# An antibody Fv against a HicB family antitoxin

The starting design is an antibody Fv modelled against the strands and a neighbouring helix of a bacterial HicB family antitoxin, from a type II toxin-antitoxin system.

Target: MRYPIAIEPGTDGSAYGVIVPDLPGCFSAGNTLDEAVANAEEAILLFLEDAIEEGTMPPAASTLEALRSRADFSGWTWALANVDLAKLSTKAVRVNITVPDRLLTAIDSYAERHGETRSGFLTRAAMEAMRAA

Starting design: VH: EVKLVESGPELKKPGETVKISCKASGFISTYDIINWVKQAPGKGLKWMGWIDIEYGEPTYADDFKGRFAFSLETSASTAYLQINNLKNEDTATYFCARHPASGAMQQYWGQGTTLTVSS VL: DIVMTQAPATLSVTPGDRVSLSCRASQSVYSNAYWYQQKSHESPRLLLKYVNIRESGIPSRFSGSGSGSDFTLTINSVEPEDVGMYYCQNIVYPPRTFGGGTKLEIK

The predicted pose of the binder on its target:
């Protein structure tokens, strides 16, 4: 799952600040760009973990194009923070489900092409479907 | 330079309502948030929640769901804390604090509003 | 909720001492911890953001270290004006809990 992040233009050796526009109150910073991005990914993961633990669905990620057009971010650097939903600290529970065999094959092929596991795909798809409600 | 000025001290009775204002001077980003923090006499800081500037959506800590309401008047650069049905335990100093979205920008605190609730 | 535990509760020192204040989170907050100073009858003042980034105007004698769940505020050489309360804060998990505080006083 990817969230756009806006990285503040640096001034005179100051730290890099980061905003996650889709997640109000989710900020990070770092002394280098790499640190700022890594810290943003950690902050997003914690934000998502808290939302799921509270039984709420996190906001959908905006497109980078929609966000870059905002005047508030003139001169800011844009990146995509990659958040691995498998790193959520909640305990994984093994479950058995019945899925039509051709659909399961399609799921596995899709997940493989997109760098996901079967479990990762199903988790992401469930979250997306529940948010749309 | 950003500055936060809160409304003056309040003396109230149980059951009444108070509305504390926090007026910002200077620039506020739409991604900034305004925190509210309670400090009872002789006690530490207790986070009450925040309100985001862009959407005006409040988030409350569990202890502050119900009688407490955060709001904004963006045209006046003012945030509000309203406390309904006041109780003696609401006696405290209430701070507003601007948490800037930018890591390079300063955090600013209001001077605090002292509320005394006594029967 | 994340509990932020500060130690010691009170620290009595002599000017010029190097001191360290401890803050422990009940679960990892990574680098998402802030440090505040509050002098008597004043608003809190942010000292350090994201563990070790000094706020503008904060003297270099204040420094921070740690990550995950263990954080330390160090005052390299205490000055008389440093008397007051010091709080850490979790800034990522709602509620954004403060620690209970450490009182710094001069002998």
């Amino acid at each position: 799952m990817r969230y756009p992040i806006a990285i503040e233009p640096g001034t005179d050796g100051s730290a890099y600040g980061v905003i996650v526009p889709d997640l109000p109150g989710c900020f990070s910073a770092g002394n280098t760009l790499d640190e700022a991005v890594a810290n943003a990914e950690e902050a997003i993961l914690l934000f998502l973990e808290d939302a799921i633990e509270e039984g709420t669905m996190p906001p959908a990620a905006s497109t980078l194009e929609a966000l870059r057009s905002r005047a508030d971010f003139s001169g800011w650097t844009w990146a995509l923070a990659n958040v691995d939903l498998a790193k959520l600290s909640t305990k994984a529970v093994r479950v058995n489900i019945t899925v039509p065999d051709r659909l399961l094959t399609a799921i596995d092929s899709y997940a493989e092409r997109h760098g996901e596991t079967r479990s990762g795909f199903l988790t992401r798809a469930a979250m997306e479907a529940m948010r749309a409600a | 330079e950003v500055k936060l000025v809160e409304s003056g001290p309040e003396l109230k009775k149980p059951g009444e309502t108070v509305k504390i204002s926090c007026k910002a001077s200077g620039f506020i980003s739409t991604y900034d948030i305004i925190n509210w923090v309670k400090q009872a006499p002789g006690k530490g800081l207790k986070w009450m929640g925040w309100i985001d500037i862009e959407y005006g959506e409040p988030t409350y800590a569990d202890d502050f769901k119900g009688r407490f309401a955060f709001s904004l008047e963006t045209s006046a650069s003012t945030a509000y804390l309203q406390i309904n049905n006041l109780k003696n335990e609401d006696t405290a100093t209430y701070f507003c604090a601007r948490h800037p979205a930018s890591g390079a920008m300063q955090q600013y605190w209001g001077q605090g509003t002292t509320l005394t609730v006594s029967s | 909720d994340i509990v932020m535990t500060q130690a010691p509760a009170t620290l009595s020192v002599t000017p010029g001492d190097r001191v360290s204040l401890s803050c422990r989170a009940s679960q990892s907050v990574y680098s998402n911890a802030y440090w505040y100073q509050q002098k008597s009858h004043e608003s809190p003042r942010l000292l350090l953001k994201y563990v070790n980034i000094r706020e503008s105007g904060i003297p270099s004698r204040f420094s921070g270290s740690g990550s995950g769940s263990d954080f330390t505020l160090t005052i390299n050489s205490v000055e008389p004006e440093d008397v007051g309360m010091y709080y850490c804060q979790n800034i990522v998990y709602p509620p954004r809990t403060f620690g209970g505080g450490t009182k710094l006083e001069i002998k």

The structures, and whether each change helps, harms or preserves binding, are computed rather than measured. Numbering is sequential along each chain, and binder residues are marked VH or VL.

VH Ile33, His99 and Ala101 gather around target Phe27, while the CDR-H3 backbone hydrogen-bonds to target Glu8. VL Tyr30, Val92 and Tyr93 meet target Leu46 on the helix. Each mutant is built on and compared with the baseline, the best design so far.

## CDR-H3 and the CDR1 loops

Is it worth changing VH Ala101, which rests on target Ile19 and Phe27, to Glu, and VH Met105, which has no steady contact, to Asn?

Probably not: binding is predicted to fall, and the baseline stays. The mutant has no reliable pose, perhaps because a carboxylate is costly to bury against hydrophobic side chains.

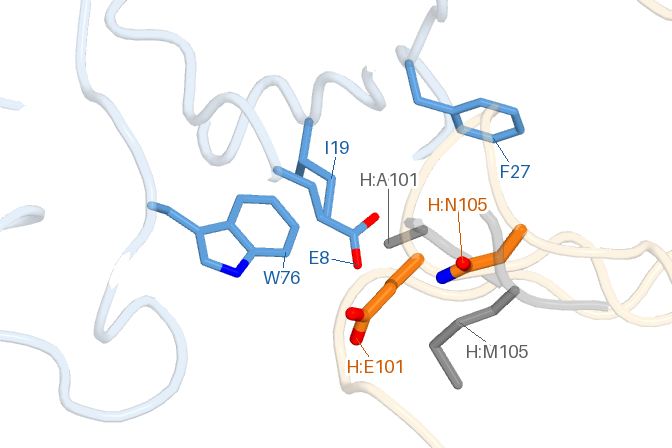
VH Ala101 to Glu and Met105 to Asn (old side chains gray, new orange), with target Glu8, Ile19, Phe27 and Trp76 (blue). Here and below, any dashes link polar atoms that lie close in one sampled model; the text follows the consensus of the predictions, so the two can differ.

What happens to affinity when VH His99, lying against target Phe27, becomes Glu, and VH Ala104, whose backbone bonds to target Glu8, becomes Val?

Predicted affinity falls, so neither is kept. Again the binder cannot be placed with confidence. Either an acid beside the aromatic ring or extra bulk in the loop could be responsible.

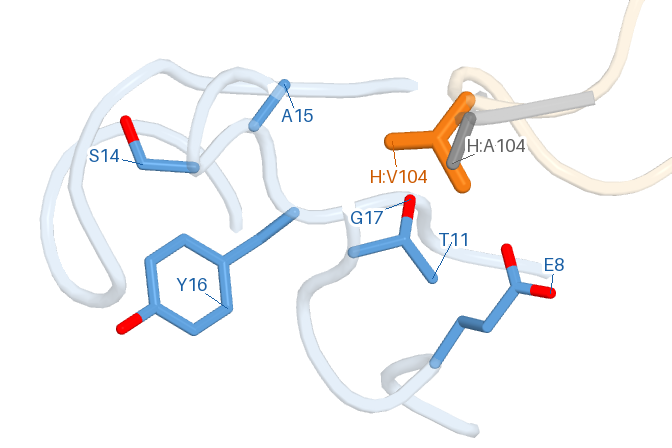
VH Ala104 to Val, with target Glu8, Ala15 and Gly17.

Is a colleague correct to expect poorer binding from VH Ala101 to Glu, at target Ile19 and Phe27, plus VL Tyr30 to His, where the tyrosine contacts target Glu42 and Leu46?

Yes, predicted binding is far poorer, and the pair is dropped. No dependable pose emerges. Both mutants carrying VH Glu101 lose ground, which casts suspicion on that charge.

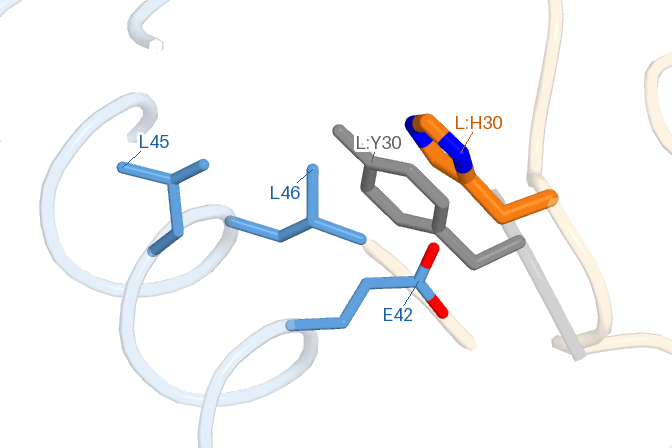
VL Tyr30 to His, with target Glu42, Leu45 and Leu46.

Does binding go down when VH Ala104 to Val, at the backbone bond to target Glu8, is paired with VL Tyr30 to His, at target Glu42 and Leu46?

No, it is predicted to stay about level, and the baseline stands. VH Val104 only grazes target Glu8, while VL His30 touches and hydrogen-bonds to target Glu42. That this pair is tolerated suggests the glutamates caused the earlier losses.

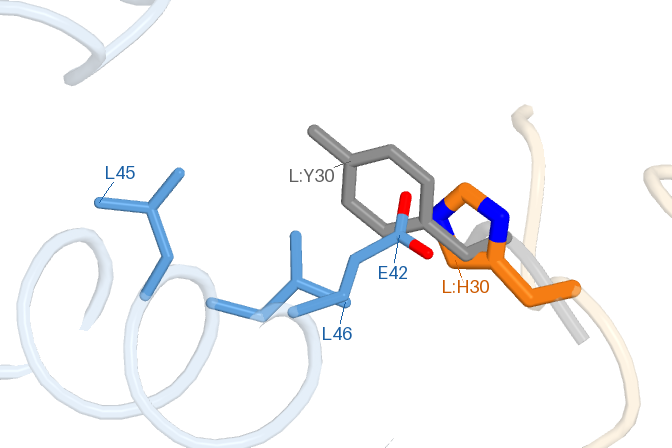
VL Tyr30 to His, beside target Glu42, Leu45 and Leu46.

VH Ile33 leans on target Phe27, and VL Asn32 brushes target Ala43 and Leu46. What is predicted for binding after VH Ile33 to Val with VL Asn32 to Ile?

Decline. Neither is kept, and the pose is too uncertain to explain why. Valine may cover the ring less fully, or isoleucine may misfit a polar position.

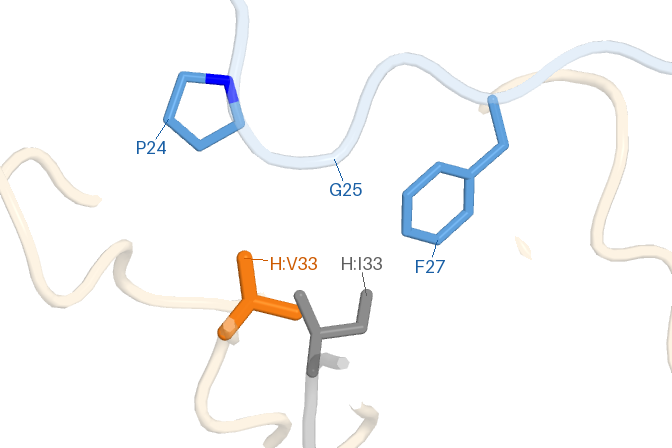
VH Ile33 to Val, with target Pro24, Gly25 and Phe27.

## CDR-L3 and the target helix

How is recognition altered by VH Pro100 to Gly and VL Pro94 to Arg, where the prolines only skim target Phe27 and Asp50, respectively?

Modelled recognition improves, and this mutant becomes the baseline. VL Arg94 forms a salt bridge and a backbone hydrogen bond with target Asp50 and reaches target Glu54. VH Gly100 still only skims Phe27, and VH Trp50 loses contact with target Gly25. Positive charge probably suits this acidic stretch of helix, though a freer CDR-H3 may contribute.

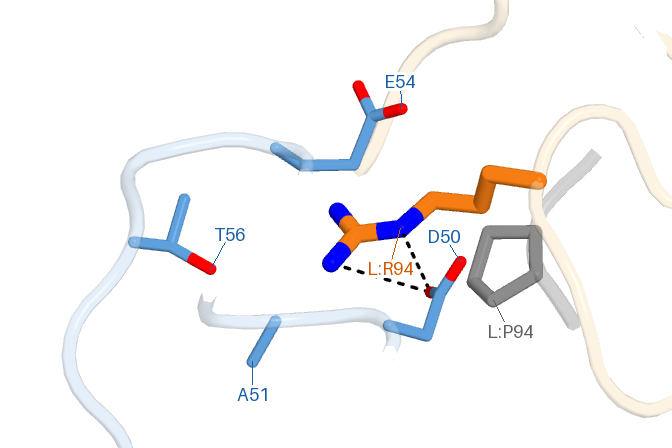
VL Pro94 to Arg, with target Asp50 and Glu54.

VH Ser102 now lightly touches target Glu8, while VL Tyr93 hydrogen-bonds to target Glu49 and lies against Asp50. Is VH Ser102 to Gly with VL Tyr93 to Arg worthwhile?

Probably, yes. A gain in binding is predicted, and both join the baseline. VL Arg93 forms salt bridges with target Glu49 and Asp50 and contacts Leu46. VL Arg94 shifts its salt bridge to target Glu54, and VH Asp62 no longer sits close to that like charge. VL Val92 gains target Ala43, while VH Gly102 merely brushes target Glu8 and Trp76. Better charge pairing is the likely reason, although neither substitution is tested alone.

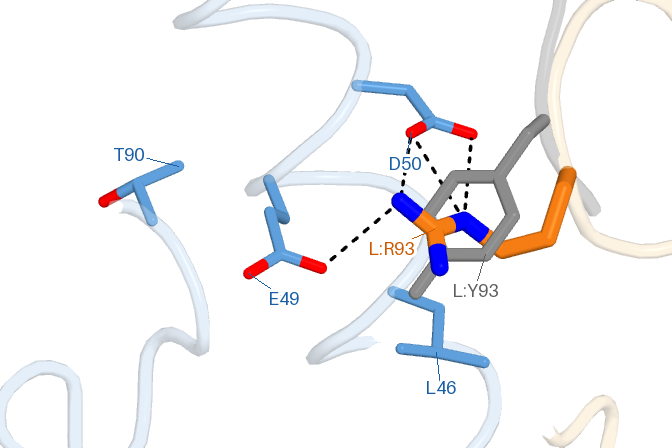
VL Tyr93 to Arg, with target Leu46, Glu49 and Asp50.

What happens to affinity when VH Asp52, against target Pro24, becomes Val, and VL Val92, against target Ala43 and Leu46, becomes Phe?

Computed affinity falls sharply, and the baseline stays. VH Val52 still meets Pro24, but VL Phe92 retains only Leu46. VL Arg93 loses Leu46 while gaining a salt bridge to target Glu53. The ring may be too large to sit close to the helix, though losing the aspartate could also matter.

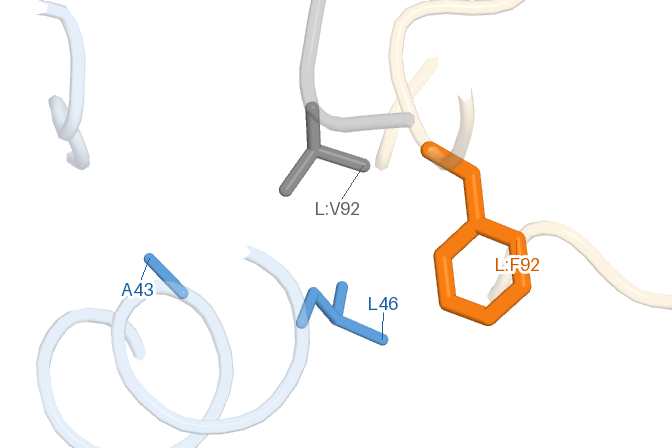
VL Val92 to Phe, with target Ala43 and Leu46.

VL Tyr30 contacts target Glu42 and Leu46, and VL Val92 contacts target Ala43 and Leu46. Is it true that VL Tyr30 to His with Val92 to Ala binds more poorly?

No, predicted binding is comparable, and the baseline is unchanged. VL Ala92 only just reaches target Leu46 and Asp50, while VL His30 and Asn32 hydrogen-bond to target Glu42. New polar contacts may offset the thinner packing.

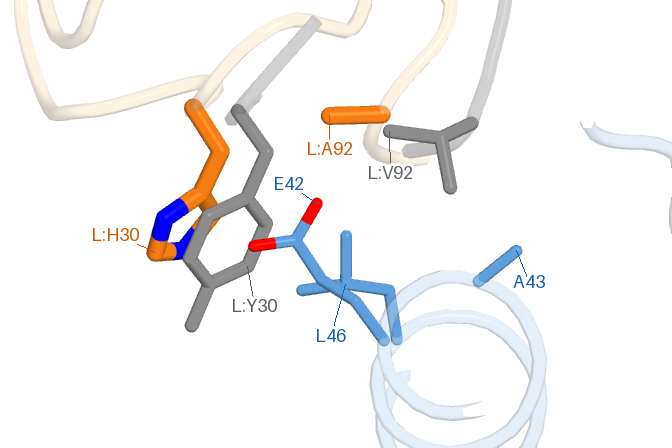
VL Tyr30 to His and Val92 to Ala, with target Glu42, Ala43 and Leu46.

## The target strands and their surroundings

Does binding go down after VH Gly102 to Ala and Met105 to Thr, given that the glycine brushes target Glu8 and Trp76 and the methionine now rests on target Gly17 and Phe27?

No, it is expected to stay roughly level, and neither is adopted. VH Ala102 settles against Glu8, VH Thr105 hardly reaches it, and VH Ala104 loses its backbone bond there. The methionine's packing appears replaceable.

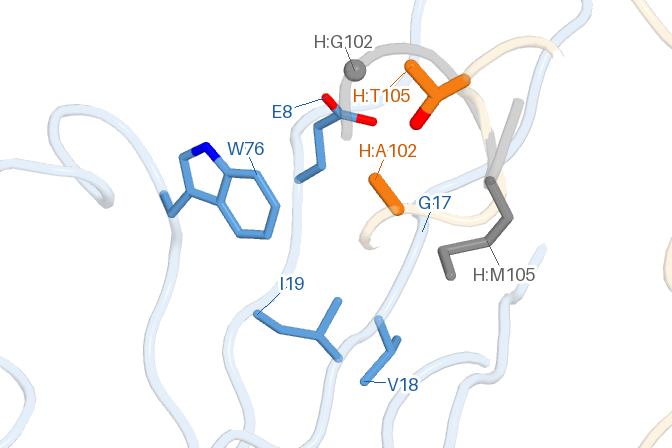
VH Gly102 to Ala and Met105 to Thr, with the old binder laid onto the new pose, near target Glu8, Gly17 and Trp76.

What verdict describes predicted binding when VH Glu54, now in faint contact with target Arg70, becomes Lys, and VL Val92, on target Ala43 and Leu46, becomes Pro?

Weaker. The baseline stays. VH Lys54 hydrogen-bonds to the backbone of target Pro21, and VL Pro92 keeps both helix contacts, so the contacts do not explain the loss. Repulsion from Arg70 or proline's constraint on the loop might.

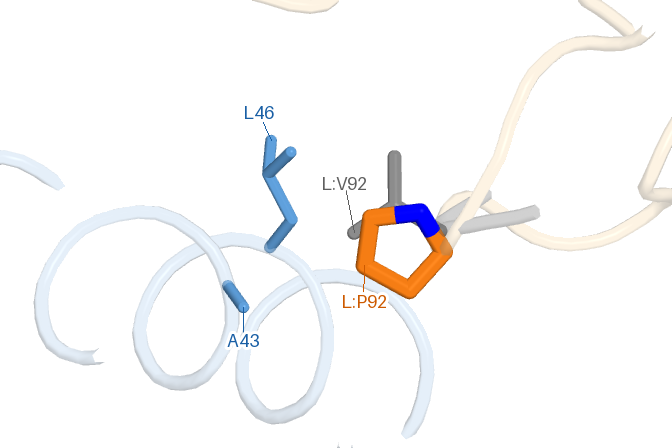
VL Val92 to Pro, with target Ala43 and Leu46.

How do VL Ser31 to Asn and Asn32 to Ile alter recognition, when the old residues only graze target Asn39 and Phe27, respectively?

Predicted recognition worsens, and the pair is dropped. Neither new residue holds a steady contact, VL Ile53 loses target Ala15, and VL Val92 loses target Ala43. Both mutants containing VL Ile32 fare worse, hinting that the asparagine helps seat the neighbouring loops.

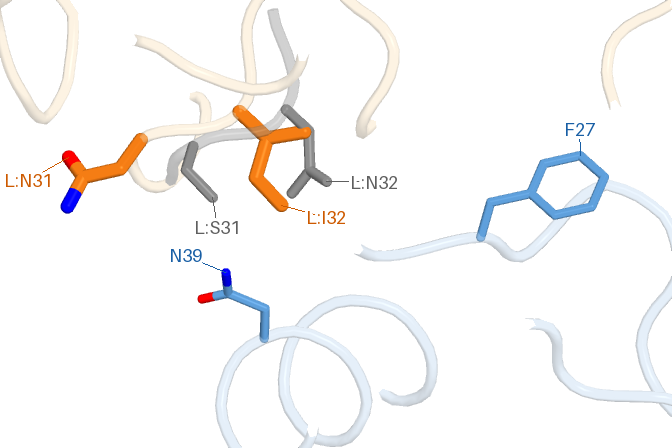
VL Ser31 to Asn and Asn32 to Ile, with target Phe27 and Asn39.

Is it worth changing VH Met105, on target Gly17 and Phe27, to Asn, along with VL Ser31, at the edge of target Asn39, to Asn?

Probably, yes. Stronger binding is predicted, and this becomes the baseline. VH Asn105 keeps Phe27 and hydrogen-bonds to the backbone of target Val18, while VL Asn31 only skims target Ala29 and Asn39. VH Ala104 gains target Ala15, and VL Tyr50 gains Phe27. An amide suits exposed strand backbone, which may explain the gain. Each substitution appeared earlier in a losing mutant, plausibly because of its partner there.

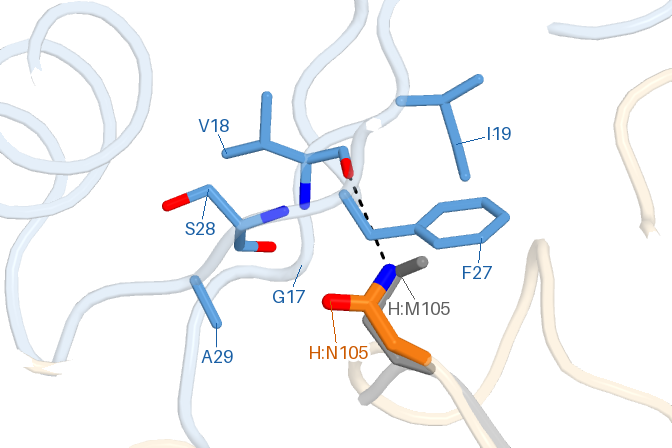
VH Met105 to Asn, with target Gly17, Val18 and Phe27.

VL Tyr50 covers target Phe27, Ser28 and Ala29 and bonds to the Ser28 backbone, while VL Arg93 pairs with target Glu49 and Asp50. What happens to affinity with VL Tyr50 to His and Arg93 to Asn?

Predicted affinity falls, and neither is kept. VL His50 retains only Ser28 and Ala29, without the hydrogen bond. VL Asn93 touches Asp50 but forms no salt bridge, and VL Arg94 loses its bridge to target Glu54. Lost charge pairing and a smaller ring probably both contribute.

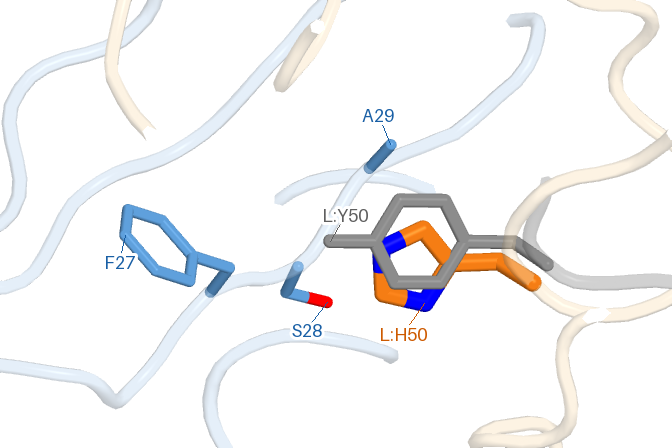
VL Tyr50 to His, with target Phe27, Ser28 and Ala29.

## The whole interface

The best design carries VH Pro100 to Gly, Ser102 to Gly and Met105 to Asn, with VL Ser31 to Asn, Tyr93 to Arg and Pro94 to Arg. It is predicted to bind far better than the start, through a confidently modelled interface.

Final design: VH: EVKLVESGPELKKPGETVKISCKASGFISTYDIINWVKQAPGKGLKWMGWIDIEYGEPTYADDFKGRFAFSLETSASTAYLQINNLKNEDTATYFCARHGAGGANQQYWGQGTTLTVSS VL: DIVMTQAPATLSVTPGDRVSLSCRASQSVYNNAYWYQQKSHESPRLLLKYVNIRESGIPSRFSGSGSGSDFTLTINSVEPEDVGMYYCQNIVRRPRTFGGGTKLEIK

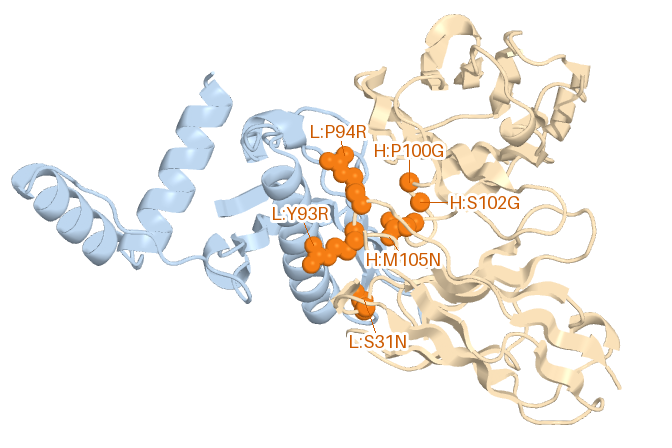
The final complex, with the target pale blue, the binder pale orange and side chains that differ from the start as orange spheres.

Along the helix, the predictions favor arginines at VL 93 and 94, facing target Glu49, Asp50 and Glu54, and a compact residue such as VL Val92 beside target Ala43 and Leu46. On the strands, they favor uncharged packing around target Ile19 and Phe27 from VH Tyr31, Ile33, His99 and Ala101 and VL Tyr50. Hydrogen bonds complete the fit, from VH Asn105 and VL Tyr50 to target backbone and from a glycine-rich CDR-H3 backbone to target Glu8.

The predictions disfavor mutants with Glu at VH 99 or 101, Phe or Pro at VL 92, Ile at VL 32, or the joint loss of VL Tyr50 and Arg93. Because every mutant carries paired substitutions, these preferences for individual positions remain inferences.